Antibody swaps against a CheY-like receiver domain

The binder, an antibody Fv, covers a mostly helical surface of a CheY-like receiver domain-containing protein from Owenweeksia hongkongensis. This surface runs from an acidic loop along a helix bearing hydrophobic side chains and lysines. Every structure and binding outcome here is computed rather than measured.

Target sequence: MTHNPPIKVLYVDDEPINTTLFKINFKKHFEVILSMSGEEALAKLEANEDIDVVVSDFKMPGLNGVEFIREANEKYGQRPSVILTGFDTNKDIEEAMQDGNVNALLHKPMDKEELIETVNKCYKNFHPSL

Starting binder: VH: EVQLVESGGGLVQPGGSLRLSCAASGFPFGSYDMTWVRQAPGKGLEWVSYISRSGKTIYYADSVKGRFTISRDNSKNTLYLQMNSLRAEDTAVYYCARYEYEDDSLFIDVWGQGTLVTVSS VL: DIQMTQSPSSLSASVGDRVTITCQASQDDDYLLNWYQQKPGKAPKLLIYDEDKLATGVPSRFSGSGSGTDFTFTISSLQPEDIATYYCQQLESLSSTFGQGTKVEIK

Predicted structure:
């Protein structure tokens, strides 16, 4: 699905290699904003009201992905949010999905086509008239 | 002055093992991702392995997977490469190198002088 | 597997000449592309990162550009100290690939 303007995705991961690879793989599909921590990501949400979708790694120092997304939604309003995890479903992730803070869960290693489909689906669900 | 100094190279027989060390100084080592790059005599550069600043993320070239192990000790400002099951094609100068992250981009900004590993009968 | 084909493999030019080196990726995608210089007997040195950004302290006669699968490195006016082998590096996915190198000599 092609959008004009493109879907604006905030990607949050504490490791530069992962943020760099996300930019490389997705900048032709989305407008990509990168963040190295939950705390930095909160500041970017405050500064950028037009971020459409959040994609966050779960395991990060400081705020983990679920903690970050809960705080982001409380402070700056709800938007579709996706968690990336390396292994089995975590109890905190499951609870955040049940309460609507997390809208999708993807497993590492990240599949490019799967991520694109997930972001588009989450975006459309929040904007059903589009 | 930012420096990376490799050591531990030498002559080893096929099937043998070596452990390379890289001593870092002049910068906060634990804040930088690190890599090993090798260069066979008269040949080009070949990336070998990557380790993130926390050690959480590690990648290997296919040619070394299962035989080489990258690690780091941030309290000693040291990067390591454990090389097992060595083969003749592993003969190279091994460079320790530092990744910098700027403008949402990764690049190698500091290289060591290299240590020679020769795998020969 | 992404391959980087670097050309030419070697070249010889006069001081003051414009020199152009290319790297071509085997797949059409966006790449993070860096350029390195390696003088004989020395470790490599970064010149250009992210296609066209000049590294700190690198002379402005060096430049880079790219589009799609084709990436170009240029020395606008070759100097004697530019005798070296030049490598492109791409980052994709979980691996990094260097081109085979271009040896630059003075006539």
């Amino acid at each position: 699905m092609t959008h004009n303007p493109p879907i604006k995705v905030l990607y949050v991961d504490d490791e530069p290699i992962n943020t760099t690879l996300f930019k490389i793989n997705f900048k032709k599909h989305f407008e990509v904003i990168l963040s190295m921590s939950g705390e930095e990501a909160l500041a970017k949400l405050e500064a950028n009201e037009d971020i459409d979708v959040v994609v966050s790694d779960f395991k990060m120092p400081g705020l983990n992905g679920v903690e970050f997304i809960r705080e982001a939604n409380e402070k700056y309003g709800q938007r579709p949010s996706v968690i990336l995890t390396g292994f089995d479903t975590n109890k905190d992730i499951e609870e955040a999905m049940q309460d609507g803070n997390v809208n999708a869960l993807l497993h590492k290693p990240m599949d490019k086509e799967e991520l694109i489909e997930t972001v588009n689906k989450c975006y459309k669900n929040f904007h059903p008239s589009l | 002055e930012v420096q990376l100094v490799e050591s531990g190279g030498g002559l080893v027989q096929p099937g043998g093992s070596l452990r390379l060390s890289c001593a870092a100084s002049g910068f906060p080592f634990g804040s930088y991702d690190m890599t090993w790059v090798r260069q066979a005599p008269g040949k080009g550069l070949e990336w070998v392995s990557y380790i993130s600043r926390s050690g959480k993320t590690i990648y290997y070239a296919d040619s070394v997977k299962g035989r080489f192990t990258i690690s780091r000790d941030n309290s000693k400002n040291t990067l390591y490469l454990q090389m097992n099951s060595l083969r003749a094609e592993d003969t190279a100068v091994y460079y320790c190198a530092r990744y910098e992250y700027e403008d949402d981009s990764l690049f190698i900004d500091v290289w060591g002088q290299g240590t020679l590993v020769t795998v020969s009968s | 597997d992404i391959q980087m084909t670097q050309s030419p493999s070697s070249l010889s030019a006069s001081v003051g000449d414009r020199v152009t080196i290319t790297c071509q990726a085997s797949q059409d995608d966006d790449y993070l592309l860096n350029w390195y210089q390696q003088k004989p007997g020395k470790a490599p040195k970064l010149l250009i990162y992210d296609e066209d950004k000049l590294a700190t302290g690198v002379p402005s006669r060096f430049s880079g550009s790219g589009s799609g699968t084709d990436f170009t490195f240029t020395i606008s006016s070759l100097q004697p100290e530019d005798i070296a082998t030049y490598y492109c590096q791409q980052l994709e996915s979980l691996s990094s690939t260097f081109g085979q190198g271009t040896k630059v000599e003075i006539k």

Numbering is sequential along each chain, with no antibody scheme applied. Each mutant is compared with the parent sequence, the best design up to that point.

1. What would you expect from heavy-chain S105→G? Expect weaker binding, so the parent stays. This CDR-H3 serine only grazes target T20 and K23. Glycine loses that touch, and heavy-chain Y101 loses its hydrogen bond to target T19, perhaps because the loop shifts.

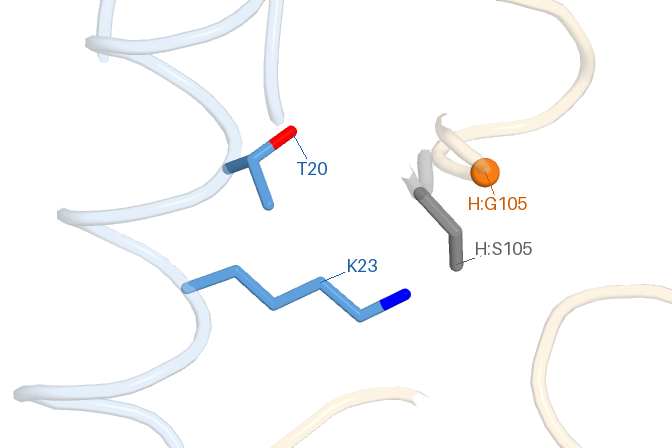
Heavy-chain S105→G near target T20 and K23, with the old side chain gray, the new one orange and target residues blue. Here and below, any dashes link polar atoms that lie close in one sampled model; the text goes by what most predictions agree on, which may be fewer bonds.

2. If I introduce heavy-chain Y101→H with light-chain L91→D and S93→G, does binding go down? Yes, predicted binding drops sharply. The tyrosine originally meets target P16, M36 and T19, while the CDR-L3 residues skim target I17, L21 and I24. The mutant cannot be placed reliably, so its contacts are unknown and no single swap can be blamed.

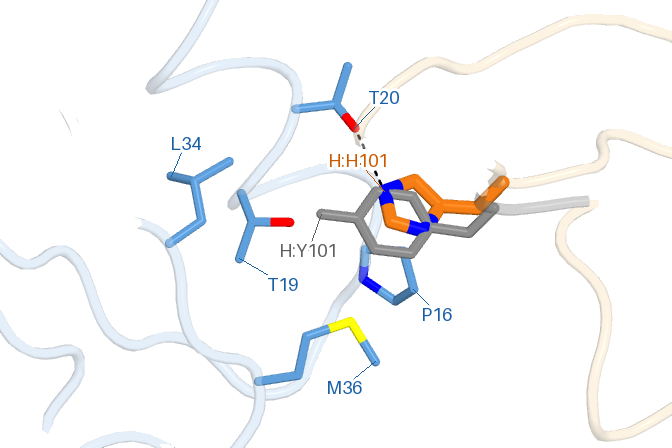
Heavy-chain Y101→H with target P16, T19 and M36.

3. Are heavy-chain Y59→F and D103→S with light-chain D30→K likely to harm binding? No, they are predicted to be neutral. Phenylalanine rests against target I17 as tyrosine does, and serine gives up a faint touch on target K23. The CDR-L1 swap removes a salt bridge to target K28, suggesting that this pairing is dispensable. The parent stays.

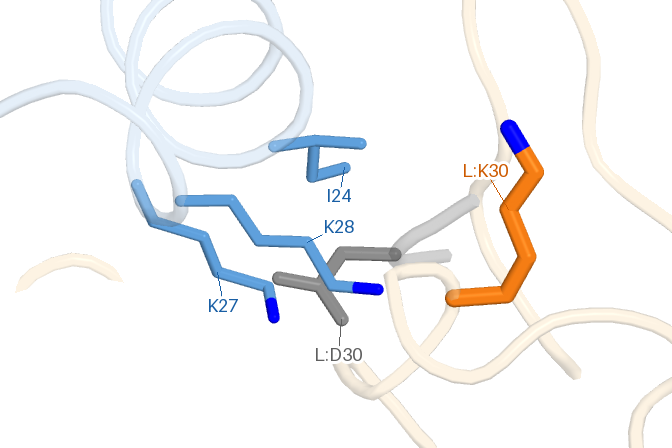
Light-chain D30→K with target I24, K27 and K28.

4. What would you expect from heavy-chain S52→G with light-chain D29→Y and D50→L? Expect roughly unchanged binding. The light-chain swaps shed only marginal contacts with target lysines. Heavy-chain positions 52 and 54 stop hydrogen bonding to target E15, and CDR-H3 loses contacts with target T20 and K23. The contacts do not explain why this is tolerated.

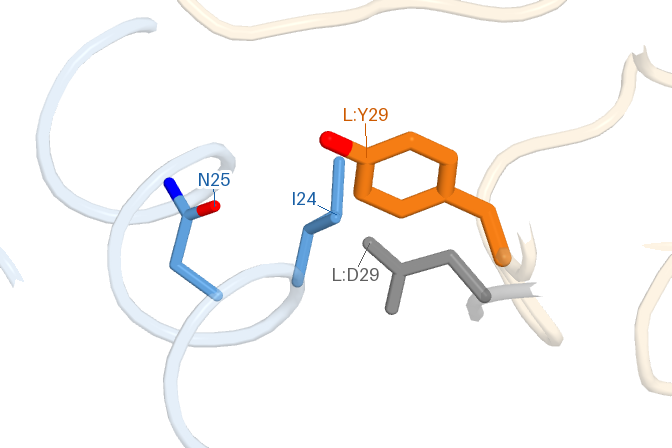
Light-chain D29→Y near target I24 and N25, with the old binder overlaid on the new pose.

5. If I introduce heavy-chain R53→Y and K56→R with light-chain Y31→L, does binding go down? No, predicted binding goes up, and this mutant becomes the parent sequence. In CDR-H2, tyrosine extends a contact with target P16 across D14 and E15, hydrogen bonding to D14. The new arginine forms salt bridges with target D14 and E15, where lysine pairs with D14 and D57. The light-chain position brushes target I24 either way. Better coverage of the acidic loop may explain the gain, though no swap is isolated.

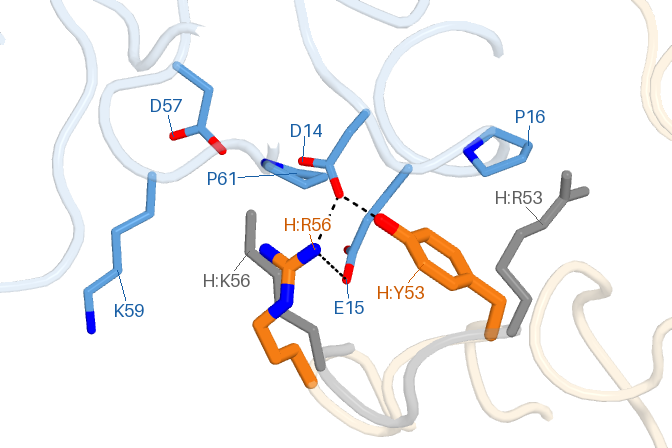
Heavy-chain K56→R and R53→Y with target D14, E15, P16 and D57.

6. Is light-chain L91→V likely to harm binding? Yes, it is predicted to be harmful. Leucine in CDR-L3 sits against target T20, whereas valine only skims I17, T20 and I24. Heavy-chain T57 also loses contact with target I17. Valine may be too short to fill the space.

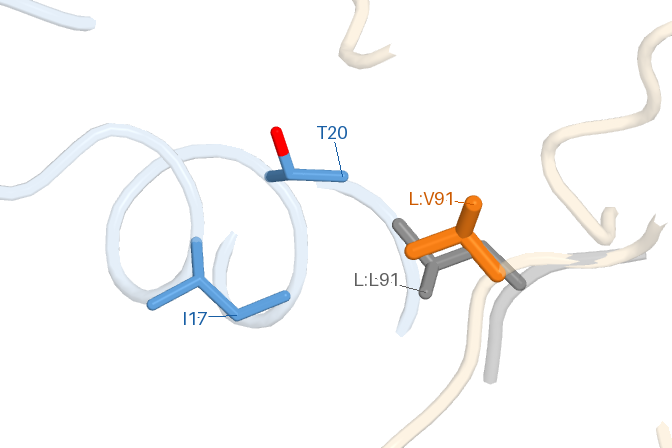
Light-chain L91→V with target I17 and T20.

7. What would you expect from heavy-chain D104→G? Expect stronger binding, and the swap is carried forward. Aspartate lies against target K23 and L34, with a backbone hydrogen bond to K23. Glycine's backbone bonds to target T20 instead, while heavy-chain D103 takes over the K23 bond and heavy-chain L106 reaches target P16. Removing the side chain probably lets CDR-H3 settle against the helix.

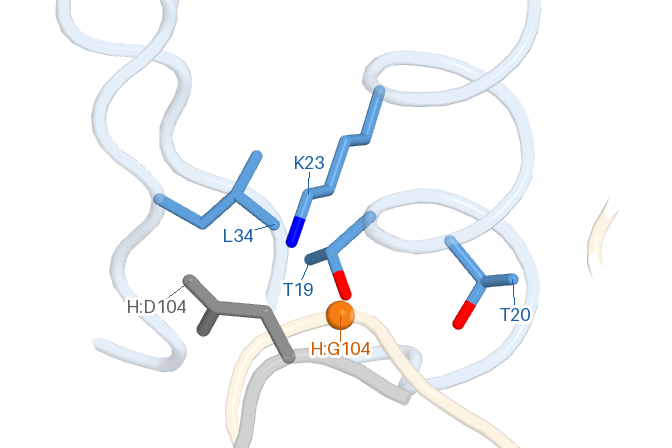
Heavy-chain D104→G with target T20, K23 and L34.

8. If I introduce light-chain D30→P, does binding go down? No, predicted binding rises, and proline joins the parent sequence. Aspartate's contact with target K27 and salt bridge to K28 give way to packing against I24 and N25. Light-chain L91 gains target I17, although light-chain L32 loses target I24. Proline's rigid, nonpolar ring may suit this patch better than a charge does.

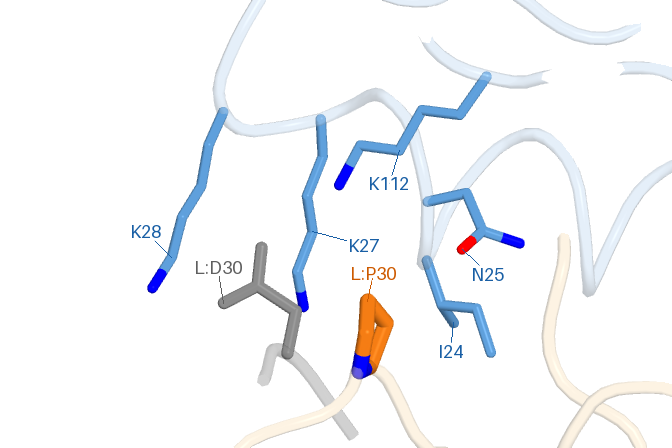
Light-chain D30→P with target I24, N25, K27 and K28.

9. Is light-chain A55→Y likely to harm binding? No, the prediction is neutral, and alanine stays. Neither residue makes lasting contact with the target from this CDR-L2 position, so the ring apparently has nothing to engage.

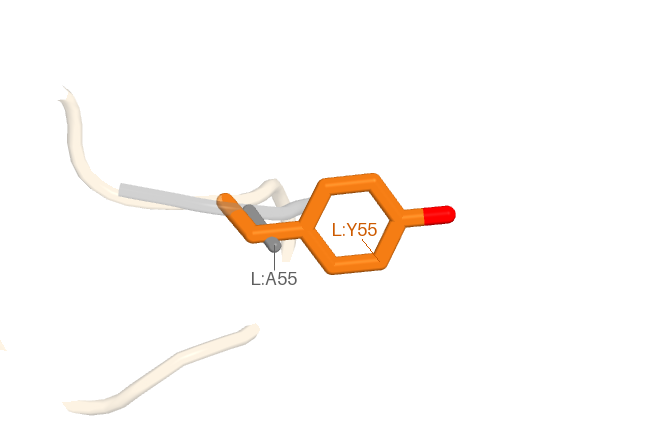
Light-chain A55→Y, with no target residue near enough to draw.

10. What would you expect from heavy-chain T57→N with light-chain L94→T and S96→F? Expect stronger binding, and all three enter the parent sequence. Asparagine keeps threonine's hydrogen bond to target E15 and contact with I17, while light-chain position 94 stays off the interface. Phenylalanine reaches target I17, which serine does not, and light-chain D50 gains a salt bridge to target K23. Covering the hydrophobic isoleucine plausibly helps, but the credit belongs to the set.

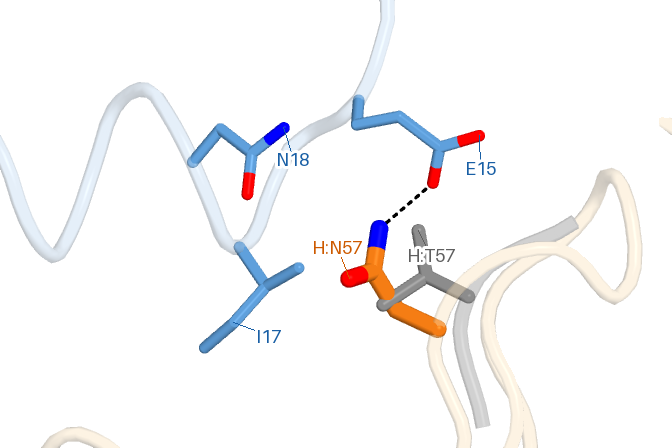
Heavy-chain T57→N with target E15, I17 and N18.

11. If I introduce heavy-chain N57→L, G104→D and S105→P, does binding go down? Yes, predicted binding falls steeply. Leucine touches target E15 but cannot replace asparagine's hydrogen bond. Aspartate trades the backbone bond to target T20 for a salt bridge to K23, and proline merely brushes T20. Target K23 loses its bonds to heavy-chain D103 and light-chain D50, suggesting a poorer CDR-H3 fit.

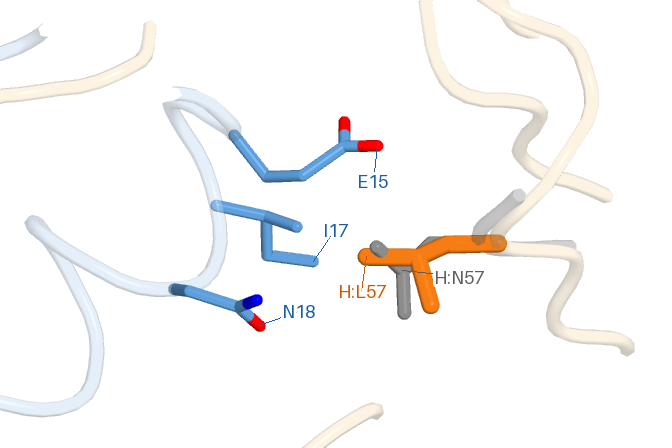
Heavy-chain N57→L with target E15, I17 and N18.

12. Are heavy-chain Y50→L, Y53→R and N57→Y likely to harm binding? No, predicted binding holds, and the parent stays. Leucine preserves the contact with target I17. Arginine retains target P16 and the bond to D14's backbone, but loses the bond to its side chain. The new tyrosine hydrogen bonds to target K108 in place of E15. Gains and losses may cancel.

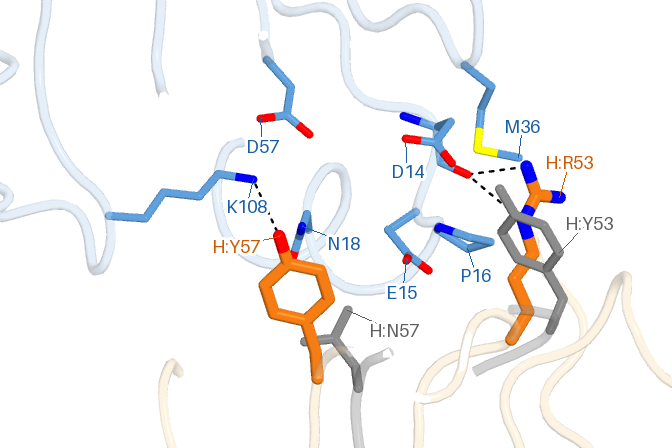
Heavy-chain Y53→R and N57→Y with target D14, E15, P16 and K108.

13. What would you expect from heavy-chain N57→L and E100→G with light-chain E92→Y? Expect little change in binding. Leucine again forfeits the hydrogen bond to target E15, while heavy-chain Y59 picks up target I17. The other swapped positions have little or no contact before or after. This hints that the CDR-H3 swaps drive the loss in mutant 11.

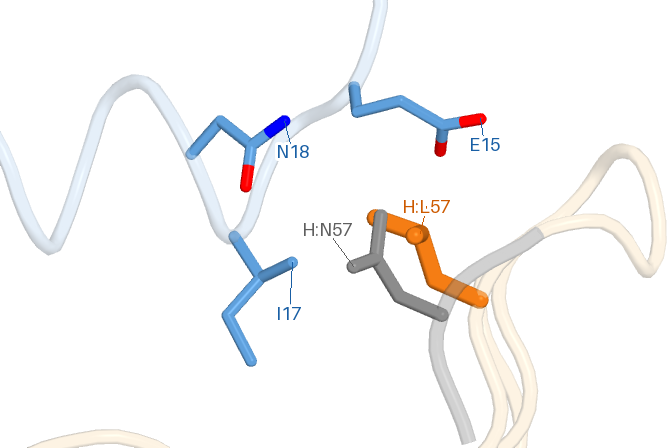
Heavy-chain N57→L beside target E15, I17 and N18.

14. If I introduce heavy-chain Y59→D and S105→K with light-chain P30→V, does binding go down? Yes, modelled binding drops. Aspartate loses a slight touch on target I17, lysine only grazes target T20, and valine lacks proline's contact with target I24. Heavy-chain D103 and light-chain D50 also release target K23. Any of these losses could contribute.

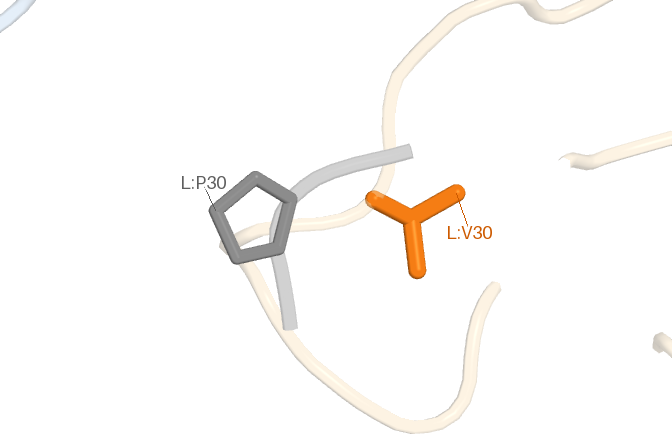
Light-chain P30→V, with the old binder overlaid on the new pose and no target residue near enough to draw.

15. Is heavy-chain G104→Y likely to harm binding? Yes, weaker binding is predicted. Tyrosine keeps the backbone bond to target T20, lies against K23 and L34, and adds hydrogen bonds reaching E40 and K44. However, heavy-chain D33 now sits near the like-charged target E15, and heavy-chain R56 loses its packing there. That charge approach also occurs in neutral mutants, so the contacts do not fully explain the loss.

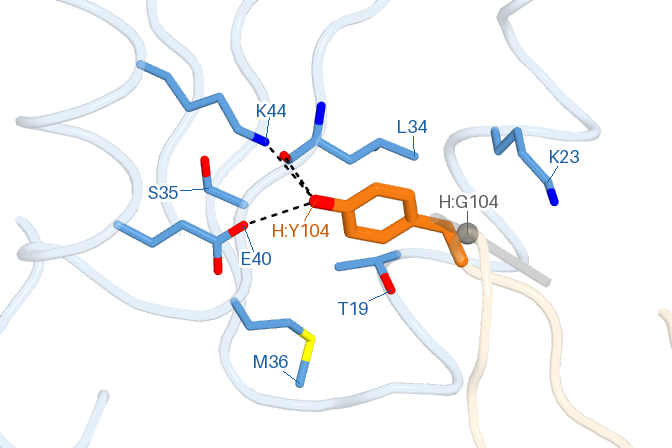
Heavy-chain G104→Y with target K23, L34, E40 and K44.

16. What would you expect from heavy-chain Y53→V, D103→W and G104→Y? Expect much weaker binding. Tryptophan retains the backbone bond to target K23, and the new tyrosine repeats its contacts from mutant 15. Valine loses target D14 and P16, and heavy-chain N57 stops bonding to target E15. A looser hold on the acidic loop probably compounds the cost of replacing glycine.

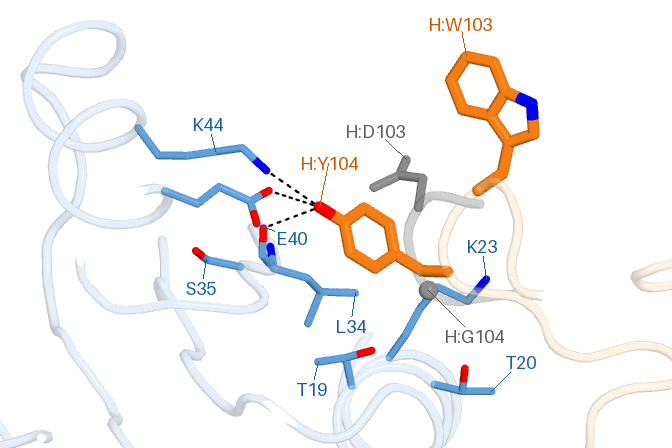
Heavy-chain G104→Y and D103→W with target T20, K23, L34, E40 and K44.

17. If I introduce heavy-chain Y101→W and G104→S with light-chain F96→M, does binding go down? Yes, predicted binding declines. Each new residue keeps its predecessor's contacts, with tryptophan adding a hydrogen bond to target T20 and serine touching target K23. Yet heavy-chain Y53 loses its bond to the backbone of target D14, and heavy-chain D103 its bond to target K23, perhaps reflecting a shifted fit.

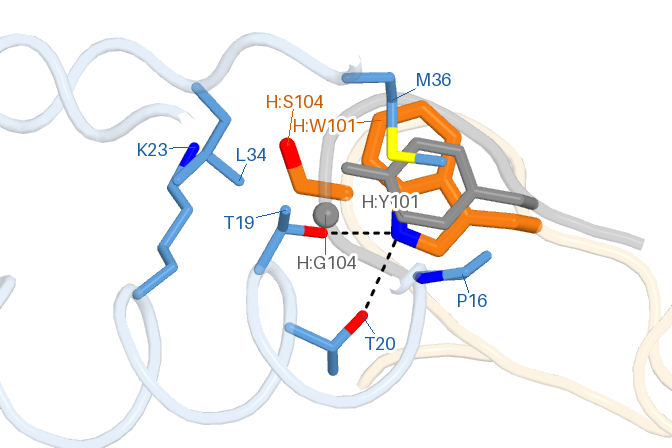
Heavy-chain Y101→W and G104→S with target P16, T19, T20, K23 and M36.

The best design overall is mutant 10, with a confidently modelled interface and far better predicted binding than the start. It carries heavy-chain R53→Y, K56→R, T57→N and D104→G, plus light-chain D30→P, Y31→L, L94→T and S96→F.

Final binder: VH: EVQLVESGGGLVQPGGSLRLSCAASGFPFGSYDMTWVRQAPGKGLEWVSYISYSGRNIYYADSVKGRFTISRDNSKNTLYLQMNSLRAEDTAVYYCARYEYEDGSLFIDVWGQGTLVTVSS VL: DIQMTQSPSSLSASVGDRVTITCQASQDDPLLLNWYQQKPGKAPKLLIYDEDKLATGVPSRFSGSGSGTDFTFTISSLQPEDIATYYCQQLESTSFTFGQGTKVEIK

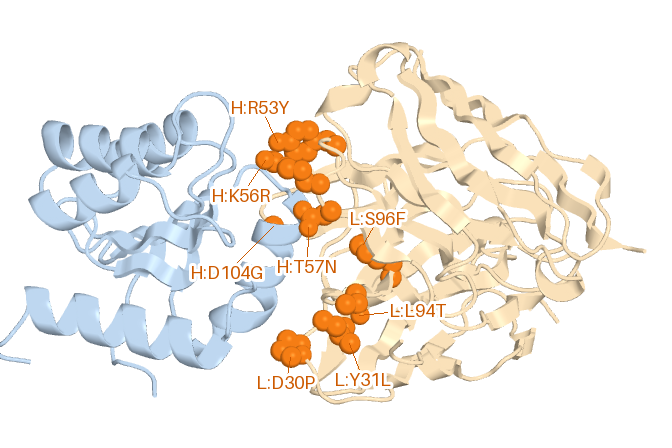
The final complex, with the target pale blue, the binder pale orange and side chains that differ from the start as orange spheres.

Against target D14 and E15, the predictions favor hydrogen-bond donors and positive charge in CDR-H2, supplied by heavy-chain Y53 and R56 with support from S52, S54 and N57. Some of these bonds can be lost or traded without a clear predicted cost. Around target P16 and I17, they favor aromatic or sizeable nonpolar side chains: heavy-chain Y50, Y101 and L106, and light-chain L91 and F96.

Along the helix, the predictions favor glycine at heavy-chain 104, with the CDR-H3 backbone bonding to target T20 and K23, and proline at light-chain 30 against target I24. They argue against adding a side chain at heavy-chain 104, replacing heavy-chain S105 or shortening light-chain L91. On this surface, extra contacts alone do not ensure better predicted binding.